# Redesigning a Helical Minibinder Against the Flagellar Protein FliE

The target is FliE, a flagellar hook-basal body complex protein from Azospirillum, a small protein that helps build the base of the bacterial flagellum.

Target sequence: MSAANGTDAVAASAESDFGGFLDKSISQAVDTLKESERVSLAAVSGKASAQDVVRSVLAAEMTVQSVVAIRDKMVQAYQEIMRIAV

The binding site lies on target helices. Greasy residues such as Leu22, Leu33, Val57, Val64, Met74 and Tyr78 form much of it, with charged ones, including Asp23, Glu37, Glu61 and Arg71, set among them.

The binder is a 92-residue minibinder whose two helices, joined by a loop, both lie against this site. Each mutation was made on the best design so far, and replaced it only if binding was predicted to improve. Structures and outcomes alike were computed, not measured: each binding change reflects how favorably a structure prediction model rated that variant's interface.

Starting binder sequence: DDLLKKDIKVIFKNRKKLRIAIIELLEAISTFYSLIQKFPKKEKKDKKDPDKDKKEPIEEIKKAIKKVEKKLKEVKKIWKAIKKRAKALQAA

Here is the predicted structure of the unmutated complex.
């Protein structure tokens, strides 16, 4: 954690960490799912094996779980807002 | 060739649906995040209707979270179907 420009916007870093995490998660999810789709399509054409399809499904599981984890953090933020708004 | 291709085609179709559902879910989460960022800054207490000021932002946030929950349900359903087919391929 090096502070190259001093301020490094600590508050923006905390908010940016969640926003940046969300943006990165979207890009990674799209890329991973597109690759998995290509493997399935190749298997339909006989260019990939059923084992390749199974492996690509298993590899995508972490992507799906990451998306669910993002929703869990959203619920935590929602609960904090409801506490303040009351 | 026949049974394996059928399962693989089902997986391919559901993966496309999954990608679309995940994109929609993440867009709904992004909308919720934008609403949360706007919520703490309310310097509009000098309105004619102070009771109404707190309800509108909360209702928008509630609406956004319901949309997120709906999209998450779709994602889980599609993912469960994909995993079921992949297990059948693996067990064969």
């Amino acid at each position: 954690m090096s502070a190259a420009n001093g301020t490094d916007a600590v508050a923006a870093s905390a908010e940016s960490d969640f926003g940046g995490f969300l943006d990165k998660s979207i890009s990674q999810a799209v890329d991973t799912l597109k690759e998995s789709e290509r493997v399935s399509l190749a298997a339909v054409s006989g260019k990939a094996s059923a084992q390749d399809v199974v492996r690509s499904v298993l590899a995508a599981e972490m992507t799906v779980q990451s998306v669910v984890a993002i929703r869990d953090k959203m619920v935590q933020a929602y609960q904090e807002i409801m506490r303040i708004a009351v | 060739d026949d049974l394996l291709k059928k399962d693989i085609k089902v997986i391919f179709k559901n993966r496309k649906k999954l990608r679309i559902a995940i994109i929609e879910l993440l867009e709904a989460i992004s909308t919720f995040y934008s609403l949360i960022q706007k919520f703490p800054k309310k310097e509009k207490k000098d309105k004619k209707d102070p009771d109404k000021d707190k309800k509108e932002p909360i209702e928008e946030i509630k609406k956004a979270i319901k949309k997120v929950e709906k999209k998450l349900k779709e994602v889980k359903k599609i993912w469960k179907a994909i995993k079921k087919r992949a297990k059948a391929l693996q067990a064969a």

## Lysine 9 to methionine, isoleucine 61 to tyrosine

Against the target, this design was predicted to perform on par with the best design so far, which was kept. Position 9, on the binder's first helix, rested on the target's Val44 both before and after. Position 61, on the second helix, kept its contact with the target's Tyr78 and added Ile81. Contacts by the binder's Tyr33 and Phe39 thinned, which may have offset that gain.

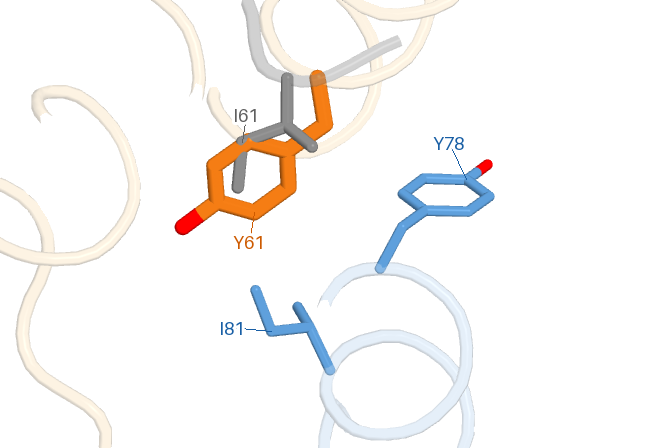
Close-up of isoleucine 61 to tyrosine, with the old side chain in gray, the new one in orange and the target's Tyr78 and Ile81 in blue. Here and below, any dashes link polar atoms that lie close in one sampled model; some don't hold up in repeat predictions, and the text doesn't count them.

## Lysine 5 to arginine, phenylalanine 39 to leucine

Together these mutations were predicted to be binding-neutral, and the best design so far stayed in place. Binder position 5 had no steady target contact with either side chain. In the loop, Phe39 had covered the target's Ile81 and Ala85, while the smaller leucine only grazed Ile81. That so little changed suggests the loop contact contributed modestly.

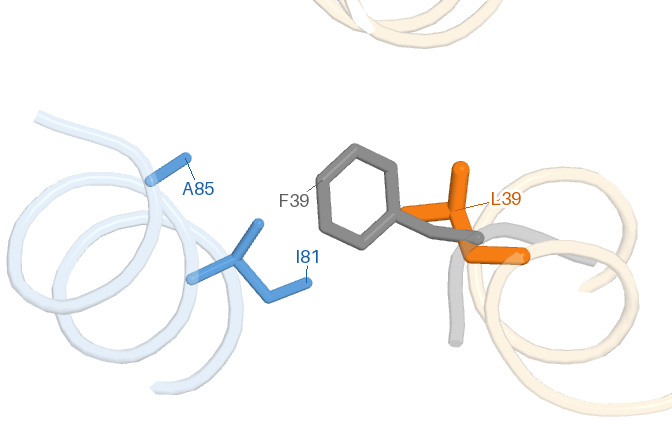
Close-up of phenylalanine 39 to leucine, with the target's Ile81 and Ala85.

## Phenylalanine 39 to tryptophan, tryptophan 79 to histidine

Built from the same parent, this design was predicted to be neither a stronger nor a weaker binder, and it was not carried forward. Tryptophan in the loop kept Phe39's contacts with the target's Ile81 and Ala85. On the second helix, Trp79 had covered the target's Val57, Ala60, Glu61 and Val64. Histidine gave up Val57 but hydrogen-bonded to Glu61, a polar gain that may have balanced the lost greasy contact.

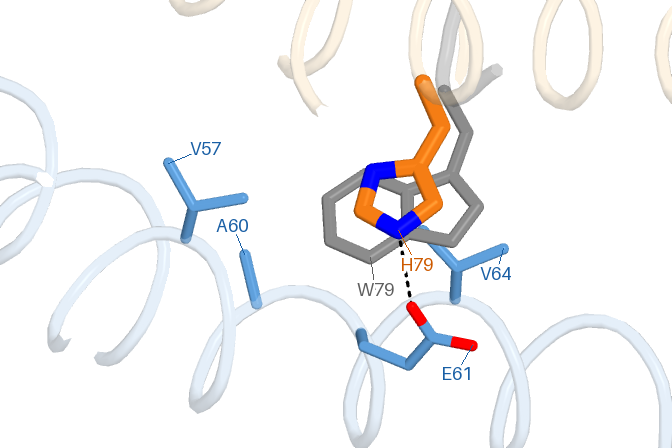
Close-up of tryptophan 79 to histidine, with the target's Val57, Ala60, Glu61 and Val64.

## Arginine 19 to lysine

One would expect this design to bind the target more weakly than the best design so far, which therefore stood. On the binder's first helix, Arg19 had lain against the target's Leu33 and formed a salt bridge with Glu37. Lysine carries the same positive charge, but the model could not place it reliably. Charge alone was apparently not enough here, and arginine's larger side chain may have mattered.

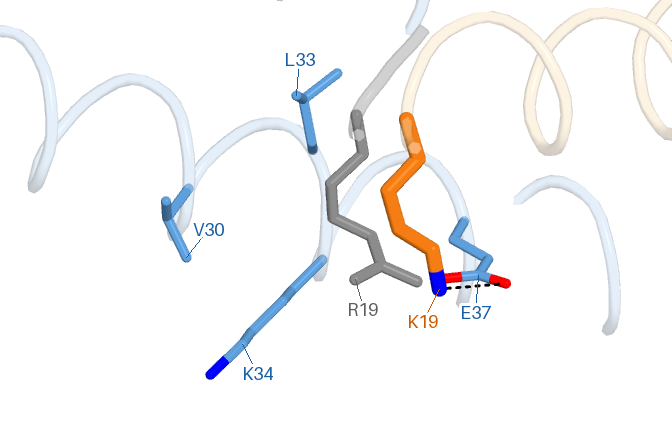
Close-up of arginine 19 to lysine, with the target's Val30, Leu33, Lys34 and Glu37.

## Isoleucine 65 to valine, glutamate 69 to lysine

Through this pair of second-helix mutations, the binder's predicted affinity for the target fell, and the parent was retained. Ile65 had touched the target's Met74 and Tyr78, and Glu69 had paired with Arg71. Neither replacement settled into a dependable position. Lysine would set positive charge against positive charge, a likely penalty, though the smaller valine may have contributed too.

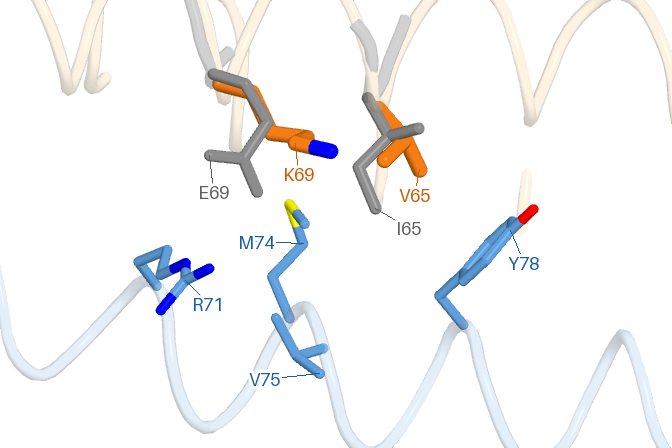
Close-up of isoleucine 65 to valine and glutamate 69 to lysine, with the target's Arg71, Met74, Val75 and Tyr78.

## Arginine 19 to leucine, phenylalanine 39 to leucine

This design was predicted to perform worse than the best design so far and was set aside. Leucine 19 could no longer form Arg19's salt bridge with the target's Glu37, and leucine 39 replaced the loop phenylalanine beside Ile81 and Ala85. The model was unsure where both new side chains sat. Since leucine 39 had appeared in a neutral pair earlier, the lost charge at 19 is the likelier cause, but this design does not prove it.

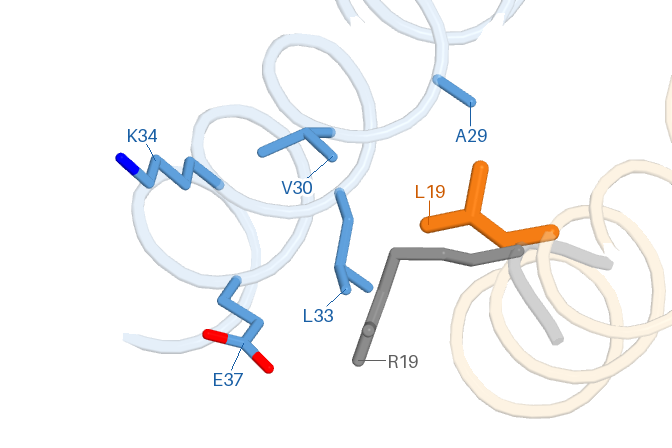
Close-up of arginine 19 to leucine, with the target's Ala29, Val30, Leu33, Lys34 and Glu37.

## Lysine 16 to serine, arginine 19 to histidine

The pair was predicted to be a loss for binding, so the parent remained the best. Both positions are on the binder's first helix near the target's Glu37, which Lys16 had brushed and Arg19 had gripped through a salt bridge. Neither serine nor histidine had a trustworthy placement. Reduced positive charge facing Glu37 is a reasonable explanation, but the two contributions cannot be separated.

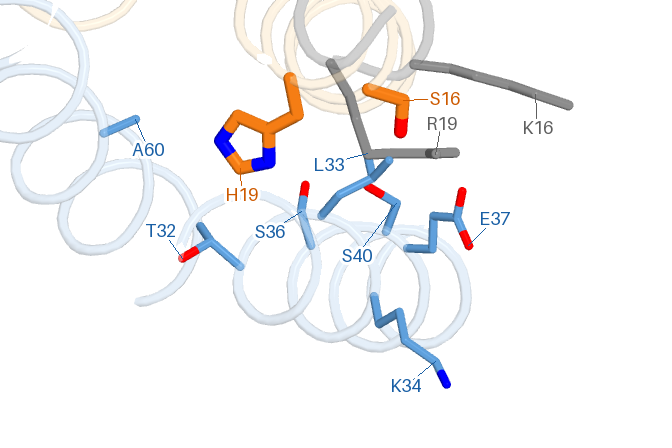
Close-up of lysine 16 to serine and arginine 19 to histidine, with the target's Thr32, Leu33, Lys34, Ser36, Glu37, Ser40 and Ala60.

## Isoleucine 61 to methionine

Toward the target, this design was predicted to be the stronger binder, and it became the best design so far. On the second helix, Ile61 had touched only the target's Tyr78, while methionine touched Tyr78 and Ile81. The added greasy contact may have helped. It is not a full explanation, because tyrosine 61 made the same two contacts in a neutral pair.

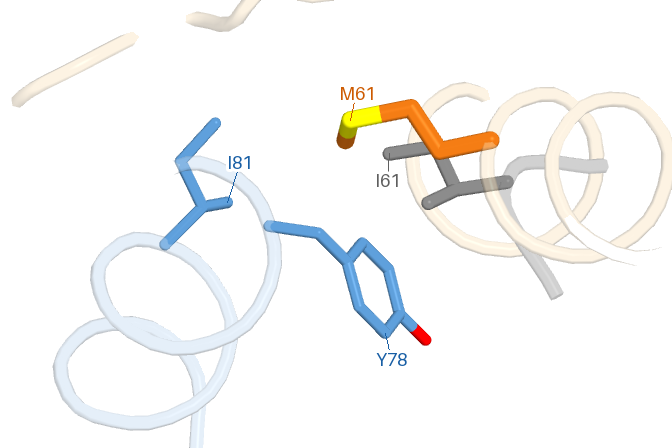
Close-up of isoleucine 61 to methionine, with the target's Tyr78 and Ile81.

## Lysine 16 to glutamine, glutamate 69 to arginine

One would expect this design to bind the target more weakly than its parent, which was kept. Glutamine removed the charge of Lys16, which had only skimmed the target's Glu37. Arginine 69 reversed the charge that had paired with the target's Arg71. Both new side chains were poorly resolved in the model. Repulsion at Arg71 is a plausible cause, with position 16 a possible contributor.

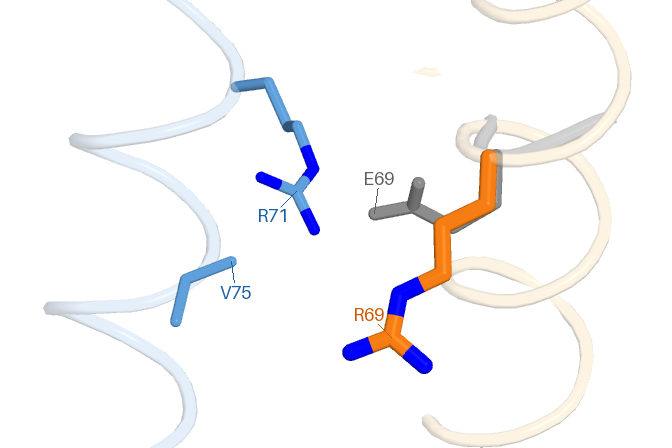
Close-up of glutamate 69 to arginine, with the target's Arg71 and Val75.

## Glutamate 69 to arginine

With this mutation alone, the binder's predicted affinity for the target fell sharply, and the parent stayed in place. The salt bridge between the binder's Glu69 and the target's Arg71 was gone, and the model had no firm position for the new arginine. With nothing else altered, the loss belongs to this position, probably because two positive charges now faced each other.

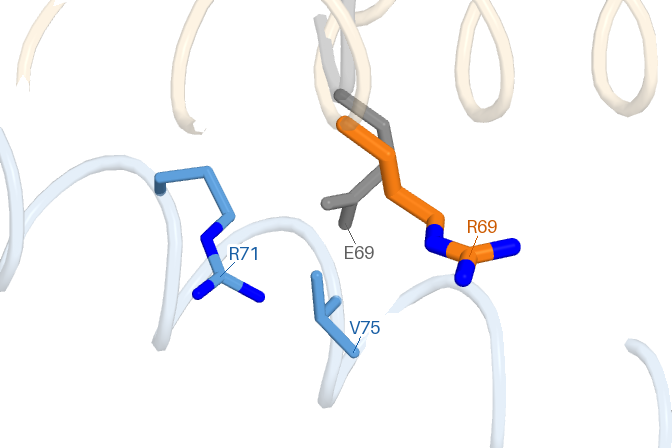
Close-up of the single mutation glutamate 69 to arginine, with the target's Arg71 and Val75.

## Lysine 9 to histidine, leucine 18 to tyrosine

This design was predicted to perform worse than the best design so far and was not adopted. Both mutations are on the binder's first helix. Histidine 9 made less of the target's Val44 than lysine had, whereas tyrosine 18 gained firm contact with Leu33 and Val64. Nearby, the binder's Arg15 lost several hydrogen bonds around the target's Ser36, Ser40 and Ser56. These mixed changes do not settle the cause.

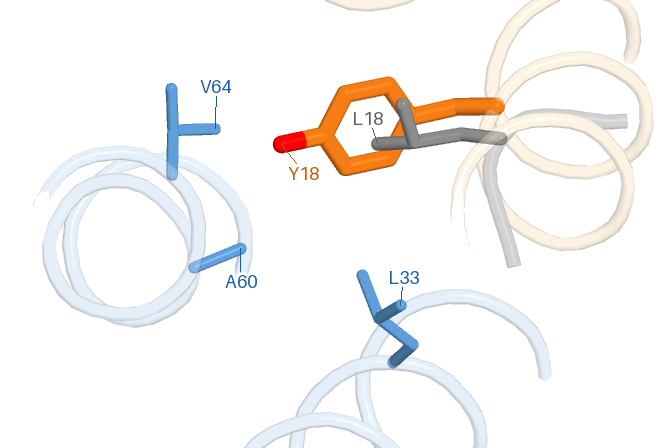
Close-up of leucine 18 to tyrosine, with the target's Leu33, Ala60 and Val64.

## Phenylalanine 12 to leucine, serine 30 to lysine

Together these first-helix mutations were predicted to be a gain for binding, and the design became the new best. Leucine 12 kept the phenylalanine's contacts with the target's Ser40 and Leu41. Ser30 had merely brushed the target's Leu22, while lysine rested on it and formed a salt bridge with Asp23. That new pairing of opposite charges is the clearest candidate for the gain, though the pair was not split.

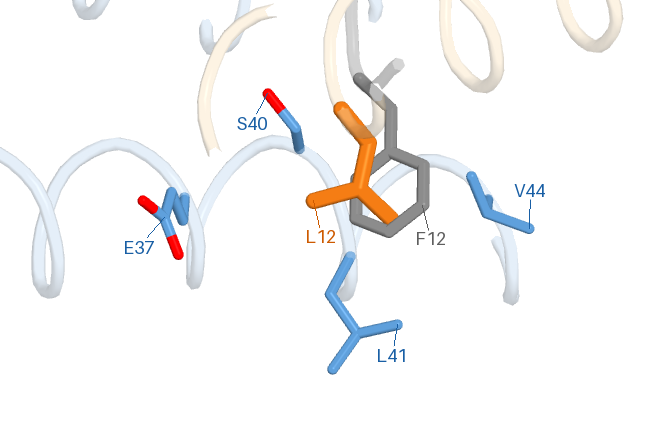
Close-up of phenylalanine 12 to leucine, with the target's Glu37, Ser40, Leu41 and Val44.

## Arginine 19 to aspartate, isoleucine 23 to arginine

Toward the target, this design was predicted to be by far the weaker binder, and its parent was retained. Arg19 had contacted the target's Leu33 and Lys34 and paired with Glu37, and Ile23 had rested on Val30. Neither replacement held a steady contact. Aspartate put negative charge near Glu37 and arginine put charge near a greasy valine, both likely penalties. A new salt bridge from the binder's Lys16 to Glu37 did not make up for them.

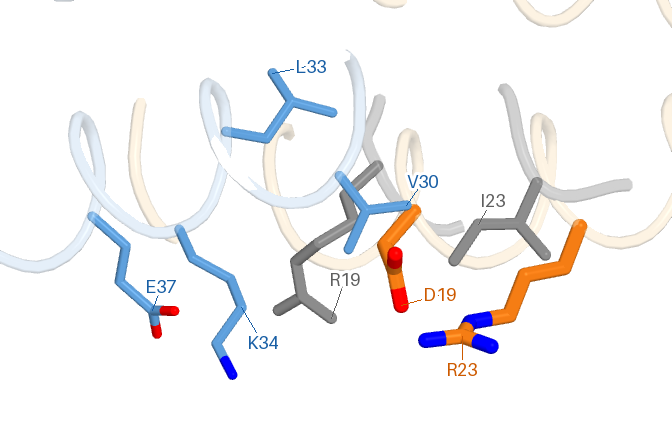
Close-up of arginine 19 to aspartate and isoleucine 23 to arginine, with the target's Val30, Leu33, Lys34 and Glu37.

## Phenylalanine 39 to methionine, lysine 42 to arginine

One would expect this design to bind the target just as tightly as the best design so far, which was left unchanged. Both positions are in the binder's loop. Methionine 39 lost the phenylalanine's contact with the target's Ile81, and arginine 42 only grazed Ile84, where lysine had touched nothing steadily. The loop again seemed to tolerate change, perhaps because it contributed little.

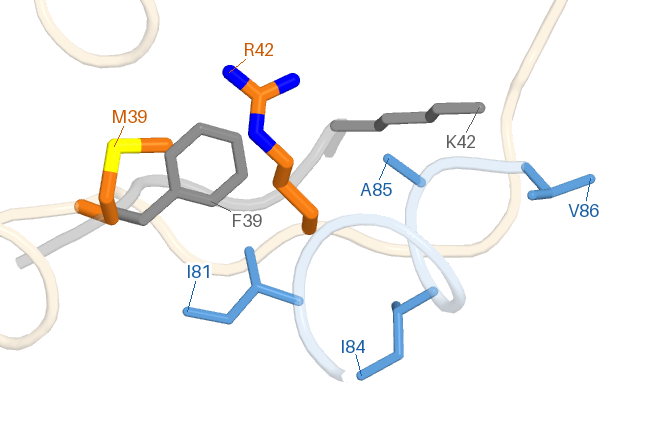
Close-up of phenylalanine 39 to methionine and lysine 42 to arginine, with the target's Ile81, Ile84, Ala85 and Val86.

## Lysine 9 to isoleucine, lysine 30 to methionine

Through this first-helix pair, the binder's predicted affinity for the target fell heavily, and the parent was kept. Isoleucine 9 held the contact with the target's Val44. Methionine 30 still covered Leu22 and added Ile26, but could not keep the salt bridge with Asp23. Losing that charge pair is the likeliest reason, although the two mutations were not tested apart.

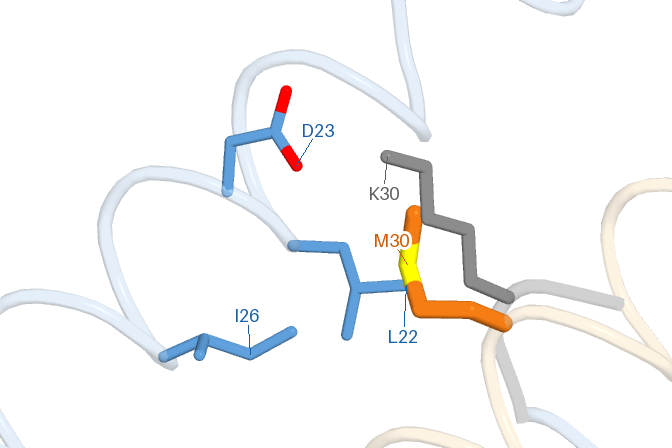
Close-up of lysine 30 to methionine, with the target's Leu22, Asp23 and Ile26.

## Leucine 12 to tyrosine, tyrosine 33 to phenylalanine

This design was predicted to perform on par with the best design so far, which remained in place. Tyrosine 12 kept the target's Ser40 and Leu41 and added Glu37. Phenylalanine 33, also on the first helix, lost the hydrogen bond to the backbone of the target's Glu15 but gained greasy contact with Met74 and Ala77. These gains and losses may have cancelled.

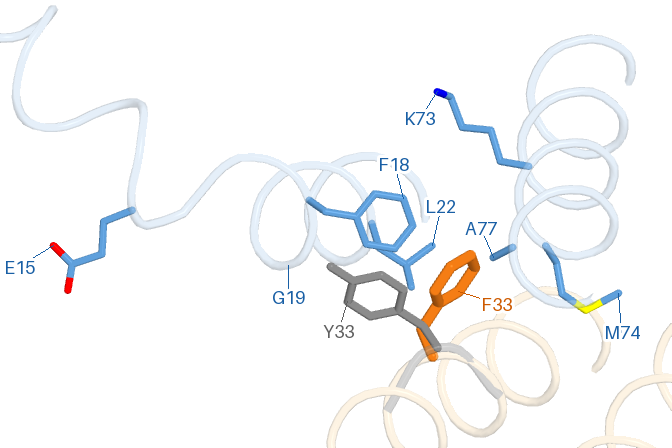
Close-up of tyrosine 33 to phenylalanine, with the target's Glu15, Phe18, Gly19, Leu22, Lys73, Met74 and Ala77.

## Arginine 15 to leucine, isoleucine 65 to phenylalanine

The pair was predicted to be a gain for binding and was carried forward as the new best. On the first helix, Arg15 had hydrogen-bonded to the target's Ser36 and Ser56, and leucine gave that up for contact with Ser36 and Glu37. On the second, Ile65 had touched Tyr78, while phenylalanine also reached Met74 and Val75. The larger aromatic surface may have outweighed the lost hydrogen bonds, but the separate effects are unknown.

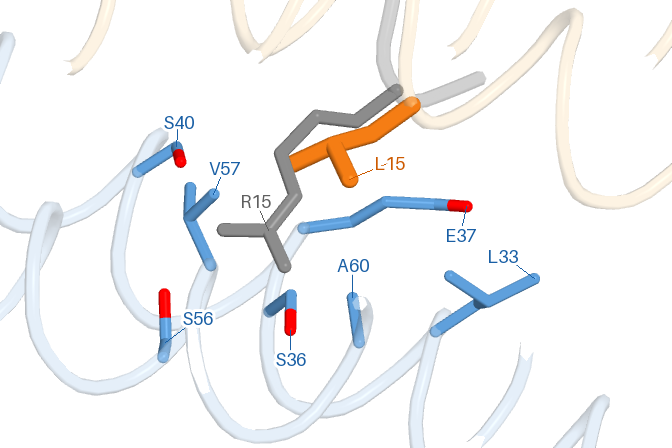
Close-up of arginine 15 to leucine, with the target's Leu33, Ser36, Glu37, Ser40, Ser56, Val57 and Ala60.

## Isoleucine 23 to valine, tryptophan 79 to phenylalanine

Built from that design, this one was predicted to be the stronger binder and replaced it. Valine 23, on the first helix, touched the target's Val30 more lightly than isoleucine had. Phenylalanine 79, on the second, kept all four tryptophan contacts: Val57, Ala60, Glu61 and Val64. The binder's Lys83 also gained a salt bridge with Glu61, which may have helped, but the contacts do not fully explain the improvement.

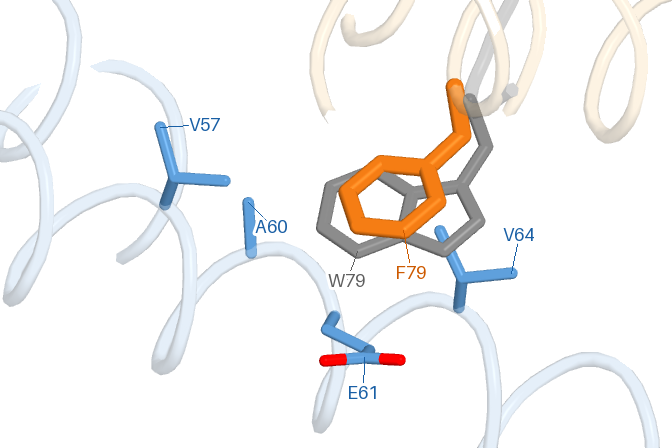
Close-up of tryptophan 79 to phenylalanine, with the target's Val57, Ala60, Glu61 and Val64.

## The best design overall

The design with valine 23 and phenylalanine 79 finished as the best overall, and was predicted to bind far better than the starting binder. It also carried leucine 12, leucine 15, lysine 30, methionine 61 and phenylalanine 65.

Final binder sequence: DDLLKKDIKVILKNLKKLRIAIVELLEAIKTFYSLIQKFPKKEKKDKKDPDKDKKEPIEEMKKAFKKVEKKLKEVKKIFKAIKKRAKALQAA

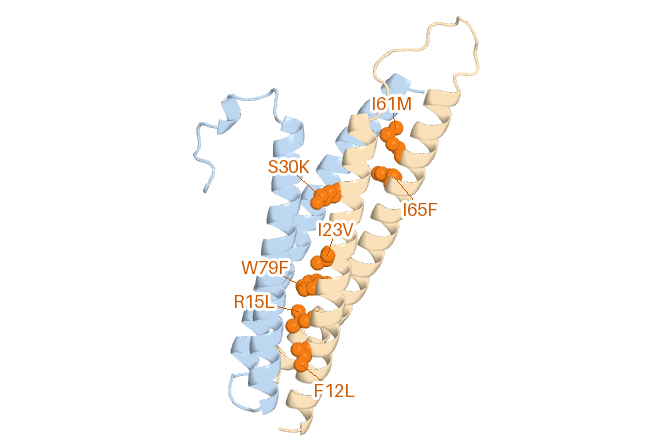
The whole final complex, with the target in pale blue, the binder in pale orange and the side chains that differ from the start as orange spheres.

## What this target wants from a binder

The predictions favor a greasy interface held in register by well-matched charges. The firmest lesson is at binder position 69, where glutamate suits the target's Arg71: arginine alone was heavily penalized, and positive side chains also fared poorly in pairs. Position 19 favors arginine beside Leu33 and Glu37. Lysine alone was predicted to be weaker, as were the pairs containing leucine, histidine or aspartate. At position 30, lysine is favored near Asp23, though both the gain and the later loss came from paired mutations.

Among greasy positions, methionine is favored at 61, the only one of these gains isolated by a single mutation. Phenylalanine at 65 and leucine at 15 look promising, but arrived together. Position 79 accepted aromatic rings, with phenylalanine in the best design. Position 12 tolerated phenylalanine, leucine or tyrosine, and loop position 39 seemed forgiving. Binder residues Leu25, Leu26, Ile29 and Phe32 also line the modelled interface, but were never varied, so their importance is only inferred.

What to avoid follows from the charges: positive side chains facing Arg71, negative ones facing Glu37, and probably the loss of lysine's charge near Asp23. Extra contacts alone are a poor guide, since several designs gained them without any predicted benefit.